# Nanobody replacements against a DUF3558 domain-containing protein

Target, the DUF3558 domain-containing protein of Streptoalloteichus tenebrarius: MCRARGVVARERAVVSASLLAALTLTACSPSVAGDAPPTTPSFSAGASSGAGGAPRVPQALDTSKYQQDPCSMLGVAQLQALNISATGKPRSASTGPACDWSDDNGPSKMFLTLTLVTKGDGMAGLYSRQKNFQLFQPLPPIEGYPAVLADQVDSRKAGSCTAVVAVTDQLVYMTQVQLRSGAHKSDDYSDPCPRTQKIATEVLKNMKAGG

Starting nanobody, numbered sequentially along the chain: QVQLVESGGGLVQAGGSLRLSCAVSGRTVSSYAMGWFRQAPGKEREFVAGISWDGGGTYVADSAKGRFTISRDNAKNSVYLQMDSLKPEDTALYYCAAGEARGPGRSFLLELFDYWGQGTQVTVSS

Predicted complex (target, then binder):
């Protein structure tokens, strides 16, 4: 029917200003004969797992606040508890809003990135590509939500960890930690994922609190 | 603005070699982590090789290990993928991608790359 909500039209294409959005007539039938072609997930819920074997979220979370202000994914008290003294710097990544904390020379001894992946296929997309990853490790749900450790290159012994948490069936956020190396390396340099998962948990608590 | 243009694709027999090039314009190539990804028809885009922004680390996917080499030439503002011992399974559209430097991290998840080229086709015949 009418499904085009996926707003892709936000073309930041600074080029050619007057491009016709081809407005296709979406055929919205009033009364239908009830022959449902293969239904998309948006029509029915209740499946225990999504495409590619990915778990479904228990309840979609509202991320609109963080799409506007990605650095608010962690609050001041949470940043203090994590020993992050750097100011978060927002960034528009190609797949969604992100925030960077460059605290590798600060008390937390880490570089932290949070990315809200709004343009993609969510956790199902990661599961469909899992054989291409050196690291793909499903985790116990974080606060009830599906989570994995994932990366193309397994660099956990070099201080790198990425945790991915689904907050809708189409949307994940990524918590990427790189710990400081060298003579002043962090004590957990060769085991970064517990800290990474702790940070991912704090982010999810904010989203569950209703923002 | 940043543009990535791939070249060097083509038709090659199994066992042969190709060298892909990715010309970067708009900013210096050393400002980025650079990656090669590929996508065969009906399949998801997958990581092939990556090089960190400082040139200190190169990485190759397990399916290409020992056969493919990524390199960077700062003077030509370009990244290369040398592909040797090509197999029919290597047939795909190959994309160059760039991610803003974010410290010494080594993540090559495709969701973390900001700029993409249009791709160059590699076809390996048996």
């Amino acid at each position: 029917m009418c499904r085009a909500r996926g707003v892709v039209a936000r073309e930041r294409a600074v080029v050619s200003a007057s491009l016709l959005a081809a407005l296709t007539l979406t055929a919205c039938s009033p009364s239908v004969a009830g022959d449902a072609p293969p239904t998309t997930p948006s029509f029915s819920a209740g499946a225990s797992s999504g495409a590619g074997g990915a778990p479904r979220v228990p309840q979609a979370l509202d991320t609109s606040k963080y799409q506007q202000d990605p650095c608010s994914m962690l609050g001041v008290a949470q940043l203090q508890a994590l020993n992050i003294s750097a100011t978060g710097k927002p960034r528009s990544a190609s797949t969604g809003p992100a925030c960077d904390w460059s605290d590798d020379n600060g008390p937390s001894k880490m570089f932290l990135t949070l990315t809200l992946v709004t343009k993609g296929d969510g956790m199902a997309g990661l599961y469909s590509r899992q054989k291409n990853f050196q690291l793909f490790q499903p985790l116990p749900p974080i606060e009830g939500y599906p989570a994995v450790l994932a990366d193309q290159v397994d660099s956990r012994k070099a201080g790198s960890c990425t945790a991915v948490v689904a907050v809708t069936d189409q949307l994940v956020y990524m918590t990427q930690v790189q710990l400081r190396s060298g003579a002043h390396k962090s004590d957990d340099y060769s085991d970064p994922c517990p800290r990474t998962q702790k940070i991912a948990t704090e982010v999810l608590k904010n989203m569950k609190a209703g923002g | 603005q940043v543009q990535l243009v791939e070249s060097g694709g083509g038709l090659v027999q199994a066992g042969g070699s190709l060298r892909l090039s990715c010309a970067v314009s708009g900013r210096t190539v050393s400002s980025y982590a650079m990656g090669w990804f590929r996508q065969a028809p009906g399949k998801e885009r997958e990581f092939v090789a990556g090089i960190s922004w400082d040139g200190g680390g190169t990485y190759v996917a397990d399916s290409a290990k020992g056969r493919f080499t990524i390199s960077r030439d700062n003077a030509k503002n370009s990244v290369y993928l040398q592909m040797d011992s090509l197999k029919p399974e290597d047939t795909a559209l190959y994309y160059c991608a760039a991610g803003e430097a974010r410290g010494p991290g080594r993540s090559f998840l495709l969701e973390l790359f900001d700029y993409w080229g249009q791709g160059t086709q590699v076809t390996v015949s048996s």

All structures and outcomes here come from computer prediction, with nothing measured in a laboratory.

## Y59F+L110Y+D114E

Problem: Does Y59F+L110Y+D114E make the binder less sticky toward the target?

Solution: Yes, it is predicted to be far less sticky. Binder F59 in CDR2 and Y110 in CDR3 keep their predecessors' contacts with target V153 and R129. The longer binder E114 rests against target A93, losing aspartate's hydrogen bond to the target S94 backbone. That may matter, but no replacement is isolated.

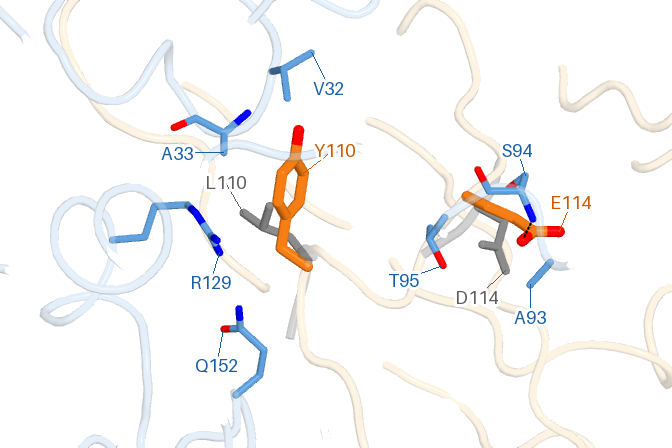
D114E and L110Y near target A93, S94 and R129, with old side chains gray, new ones orange and the target blue. Each close-up shows one of several predicted models, with close polar atoms joined by dashes; the text goes by what most predictions agree on, which may be fewer bonds.

## Y59F+G105T+R106N

Problem: Does Y59F+G105T+R106N weaken or strengthen binding?

Solution: It weakens predicted binding. Binder F59 still meets target V153. In CDR3, T105 only grazes target Q176 and Q178, while N106 trades arginine's several faint contacts for a hydrogen bond to target Q178. These contacts do not explain the decline.

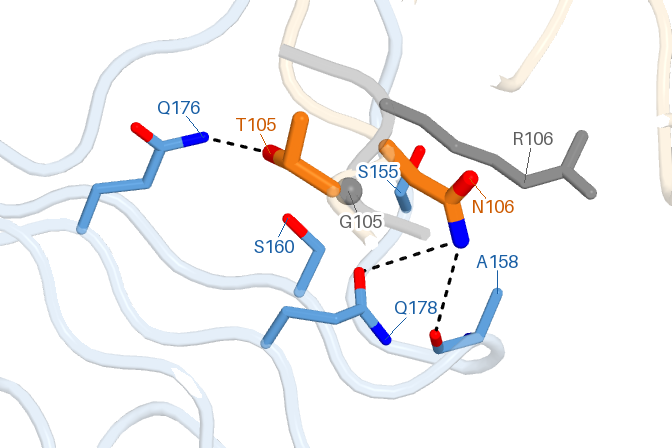
R106N and G105T near target S155, Q176 and Q178.

## S52T

Problem: What is the expected binding outcome of S52T?

Solution: Probably improved binding. Neither residue at this CDR2 position holds a contact with the target, so the effect may be indirect, perhaps through the branched threonine steadying the loop. This design becomes the parent sequence.

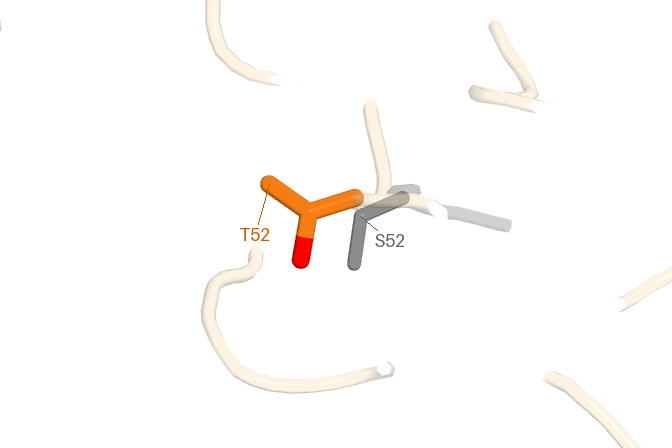
S52T, with no target residue close enough to show.

## S107R+E111M+D114E

Problem: Does S107R+E111M+D114E lose or gain affinity relative to the parent sequence?

Solution: It loses much predicted affinity, and the model cannot place the binder reliably. In the parent sequence, these CDR3 residues make polar links: S107 hydrogen-bonds to target D151, while E111 and D114 form salt bridges with target R129 and R91. Methionine cannot supply E111's charge, though any of the replacements could contribute.

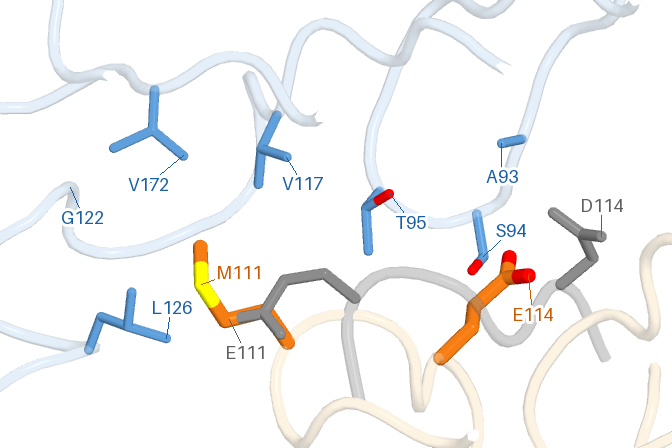
E111M and D114E near target A93, T95 and V117.

## G103F+S107Y+E111Y

Problem: What does G103F+S107Y+E111Y do to affinity?

Solution: It sharply lowers predicted affinity, leaving the binding position uncertain. Three aromatic rings enter CDR3 where G103 brushes target F111, S107 bonds to target D151 and E111 pairs with target R129. Crowding and lost charge are both plausible causes.

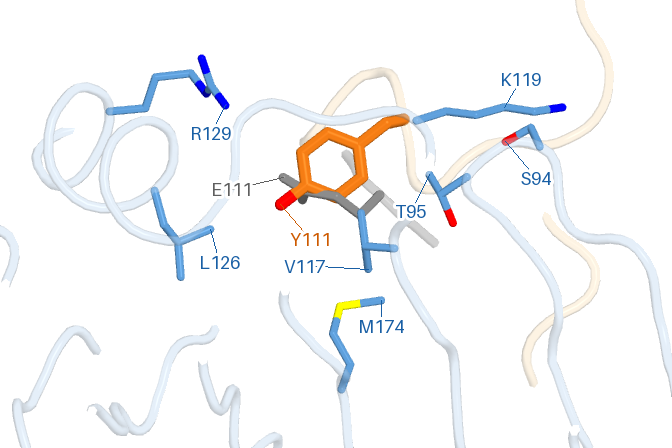
E111Y near target V117, R129 and M174.

## R102P

Problem: Does R102P make the binder stickier?

Solution: No, it is predicted to be about equally sticky. Proline keeps this CDR3 position against target F111 and also touches target D100, so arginine's charge appears dispensable. The parent sequence stays.

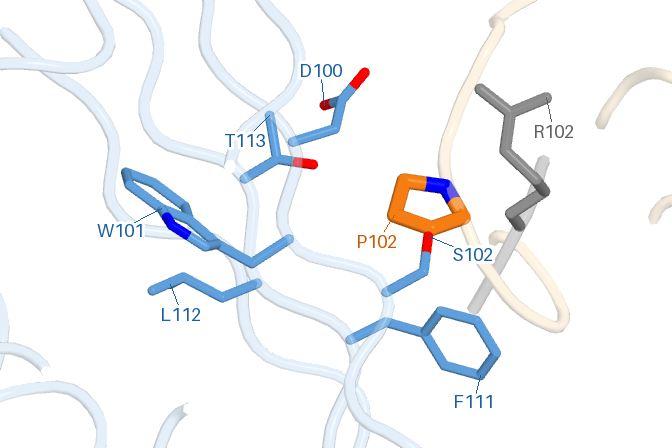
R102P near target D100 and F111.

## G105H

Problem: Does G105H make the binder less sticky?

Solution: No, predicted stickiness is about equal. Where glycine makes no lasting contact, histidine lies against target F111, T113, Q176 and V177 and hydrogen-bonds to T113. Losses elsewhere, including binder F47 against target V153, may offset this. The replacement is not kept.

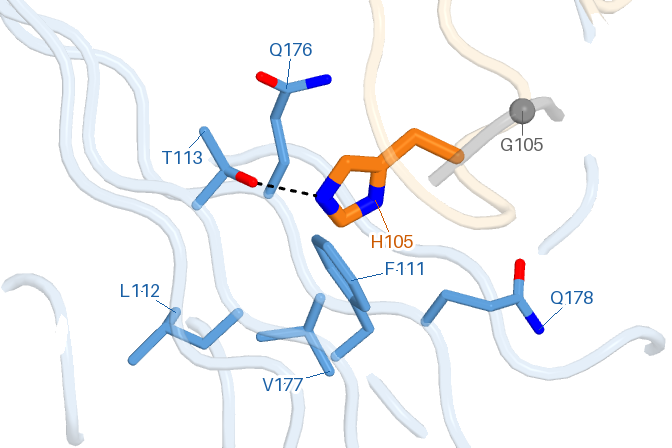
G105H near target F111, T113, Q176 and V177.

## L112S

Problem: Does L112S weaken or strengthen binding?

Solution: It greatly weakens predicted binding. Serine at this CDR3 position hydrogen-bonds to target Q176 but gives up leucine's packing on target M174. Binder L109 also loses target M174, and binder E111 loses target V117. Leucine seems to support a hydrophobic cluster that one polar bond cannot replace.

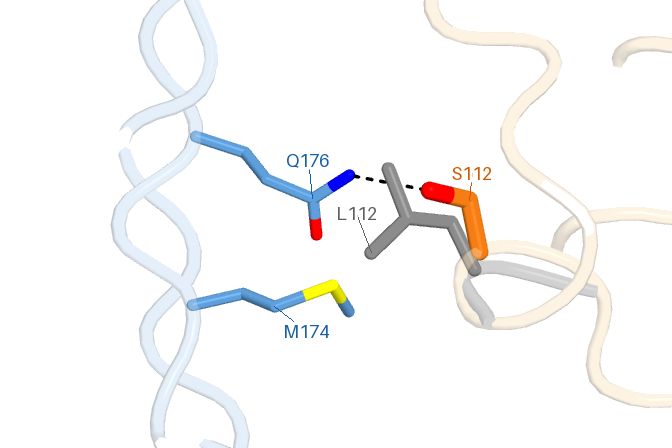
L112S near target M174 and Q176.

## G55D+R102P+L110Q

Problem: What is the expected binding outcome of G55D+R102P+L110Q?

Solution: Probably improved binding. Binder D55 in CDR2 stays off the target, P102 again adds target D100, and Q110 keeps leucine's contact with target R129, a charged neighbor that may suit a polar amide. Binder R106 gains a backbone hydrogen bond to target S155, while S107 loses its bond to target D151. R102P alone is neutral, and credit cannot be assigned. All three enter the parent sequence.

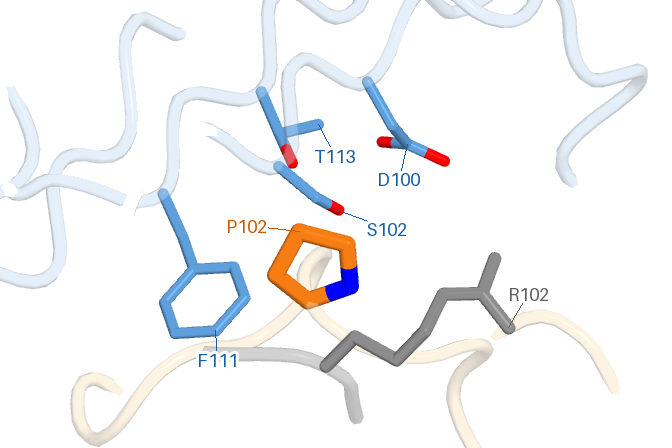
R102P near target D100, S102 and F111.

## G99D

Problem: Does G99D lose or gain affinity?

Solution: Neither, by prediction. Aspartate at the base of CDR3 only skims target Q176, where glycine has no lasting contact. Binder G105 gains a backbone hydrogen bond to target Q178 as binder R106 loses its bond there, suggesting an even exchange. The parent sequence stays.

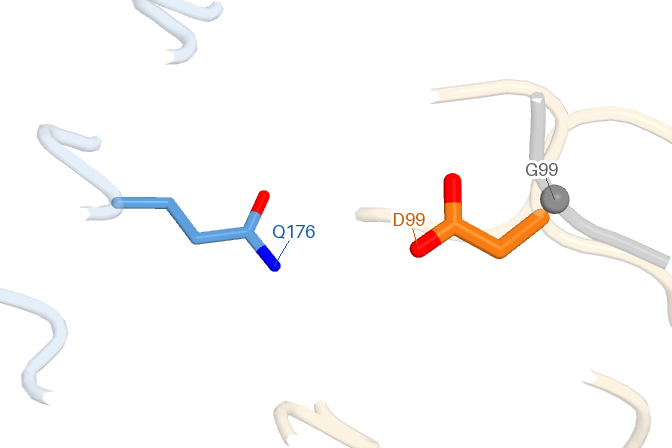
G99D near target Q176.

## E111K

Problem: What does E111K do to affinity?

Solution: It drastically lowers predicted affinity, and no dependable pose emerges. Binder E111 forms a salt bridge with target R129, lies against target V117 and M174, and hydrogen-bonds through its backbone to target T95. Lysine would put positive charge beside the arginine. The earlier methionine and tyrosine designs also lack this acid, supporting the inference that negative charge matters.

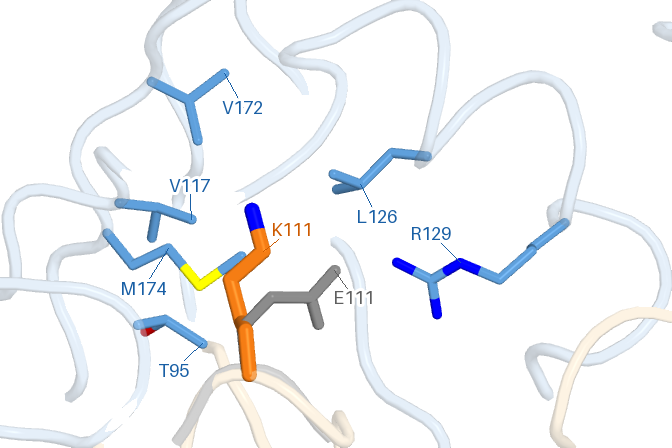
E111K laid onto the parent sequence's pose, near target T95, V117 and R129.

## S107Y+Q110Y+F113N

Problem: Does S107Y+Q110Y+F113N make the binder stickier?

Solution: No, it is predicted to be far less sticky, with no trustworthy placement. In the parent sequence, binder S107 nestles against target D151, Q110 meets target R129, and the F113 backbone bonds to target S94. Every design enlarging S107 fares badly, hinting at limited room, but each carries other replacements.

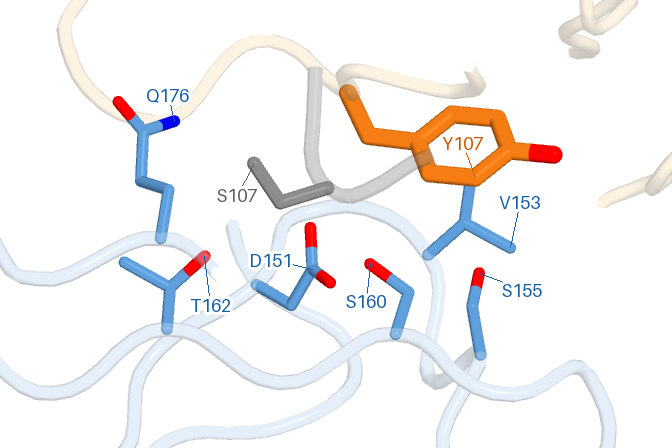
S107Y near target D151, T162 and Q176.

## F108R

Problem: Does F108R make the binder less sticky?

Solution: Yes, far less in the prediction, and the pose becomes uncertain. The CDR3 phenylalanine lies against target loop residues Q152 and V153. A flexible, charged arginine probably cannot reproduce that flat, nonpolar contact.

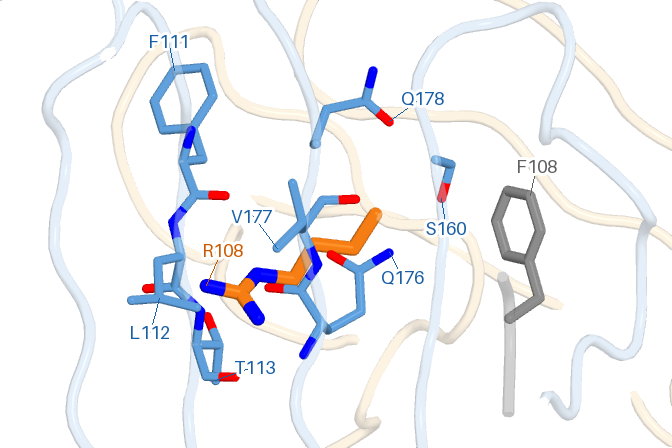
F108R laid onto the parent sequence's pose, with target F111, Q176 and Q178.

## G57S

Problem: Does G57S weaken or strengthen binding?

Solution: Neither; predicted binding is steady. This CDR2 position stays clear of the target with either residue. Elsewhere, binder S107 regains its bond to target D151, while framework E46 loses target N132. The replacement is not kept.

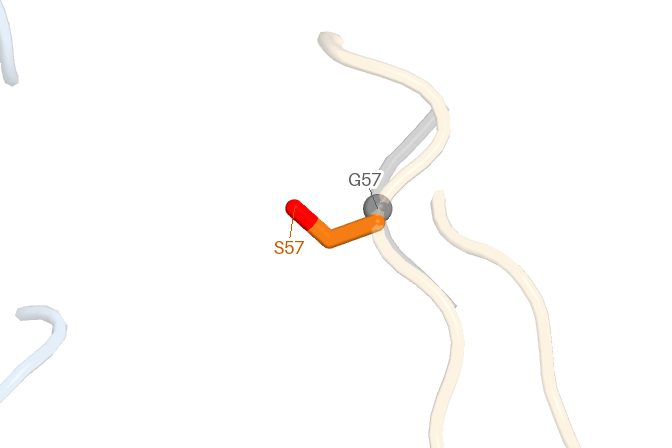
G57S, with no target residue within range.

## Y32F+W53R+G105H

Problem: What is the expected binding outcome of Y32F+W53R+G105H?

Solution: Probably improved binding. Binder position 32 in CDR1 remains off the target, and R53 in CDR2 gives up tryptophan's contact with target F111. Binder H105 now covers target F111, Q176, V177 and Q178, with P104 joining it. Removing tryptophan may make room for histidine, which is neutral alone in an earlier parent sequence, but no design tests that directly. All three are carried forward.

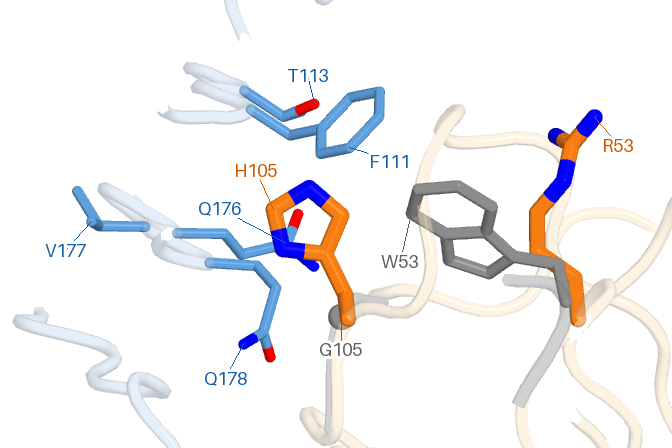
G105H and W53R with target F111, Q176, V177 and Q178.

## L109S

Problem: Does L109S lose or gain affinity?

Solution: It loses predicted affinity. This CDR3 leucine fits against target F133, A150, D151 and M174, whereas serine only brushes target Q152, M174 and Q176. A mostly hydrophobic hollow is probably left underfilled, so the parent sequence stays.

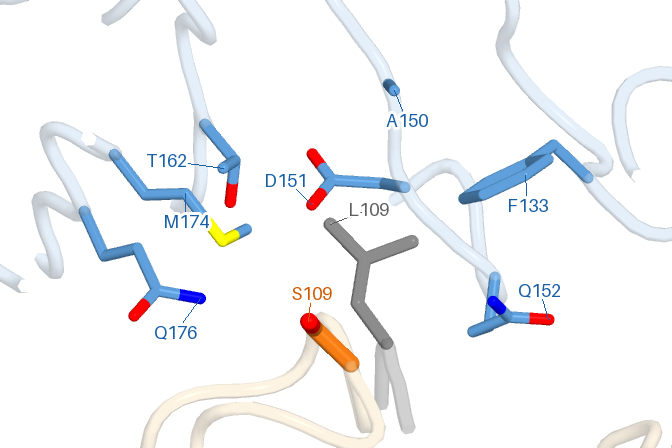
L109S near target F133, A150 and M174.

## What this target wants

The best design carries Y32F+S52T+W53R+G55D+R102P+G105H+L110Q, and is predicted to bind far better than the start.

Final sequence: QVQLVESGGGLVQAGGSLRLSCAVSGRTVSSFAMGWFRQAPGKEREFVAGITRDDGGTYVADSAKGRFTISRDNAKNSVYLQMDSLKPEDTALYYCAAGEAPGPHRSFLQELFDYWGQGTQVTVSS

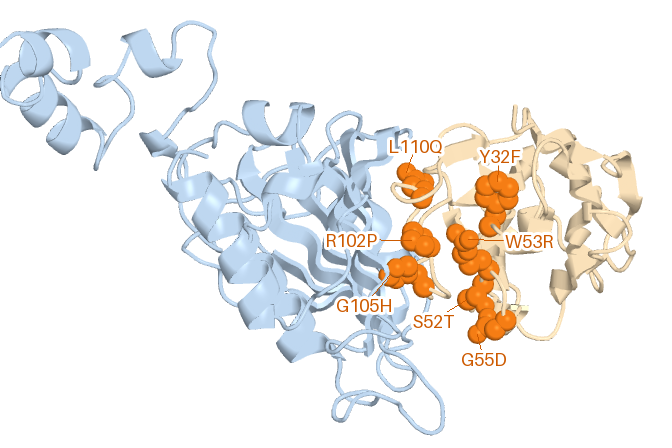
The final complex, with the target pale blue, the binder pale orange and the replaced side chains as orange spheres.

The predictions favor an interface carried by CDR3, with framework E44, F47 and D62 assisting. Single replacements give the firmest guidance: keep an acid at binder 111 for target R129, an aromatic ring at 108 for target Q152 and V153, and hydrophobic leucines at 109 and 112 around target M174.

Evidence from combined replacements more tentatively favors a small polar residue at binder 107 for target D151, aspartate at 114 for target R91 and S94, and histidine at 105, together with R53, over target F111. Binder 102 tolerates proline, and threonine is favored at 52 despite making no contact.

The predictions argue against reversing the charge of binder E111, putting arginine at 108, shrinking either leucine to serine and, less certainly, adding bulk at 107. Extra contacts alone do not ensure better predicted binding.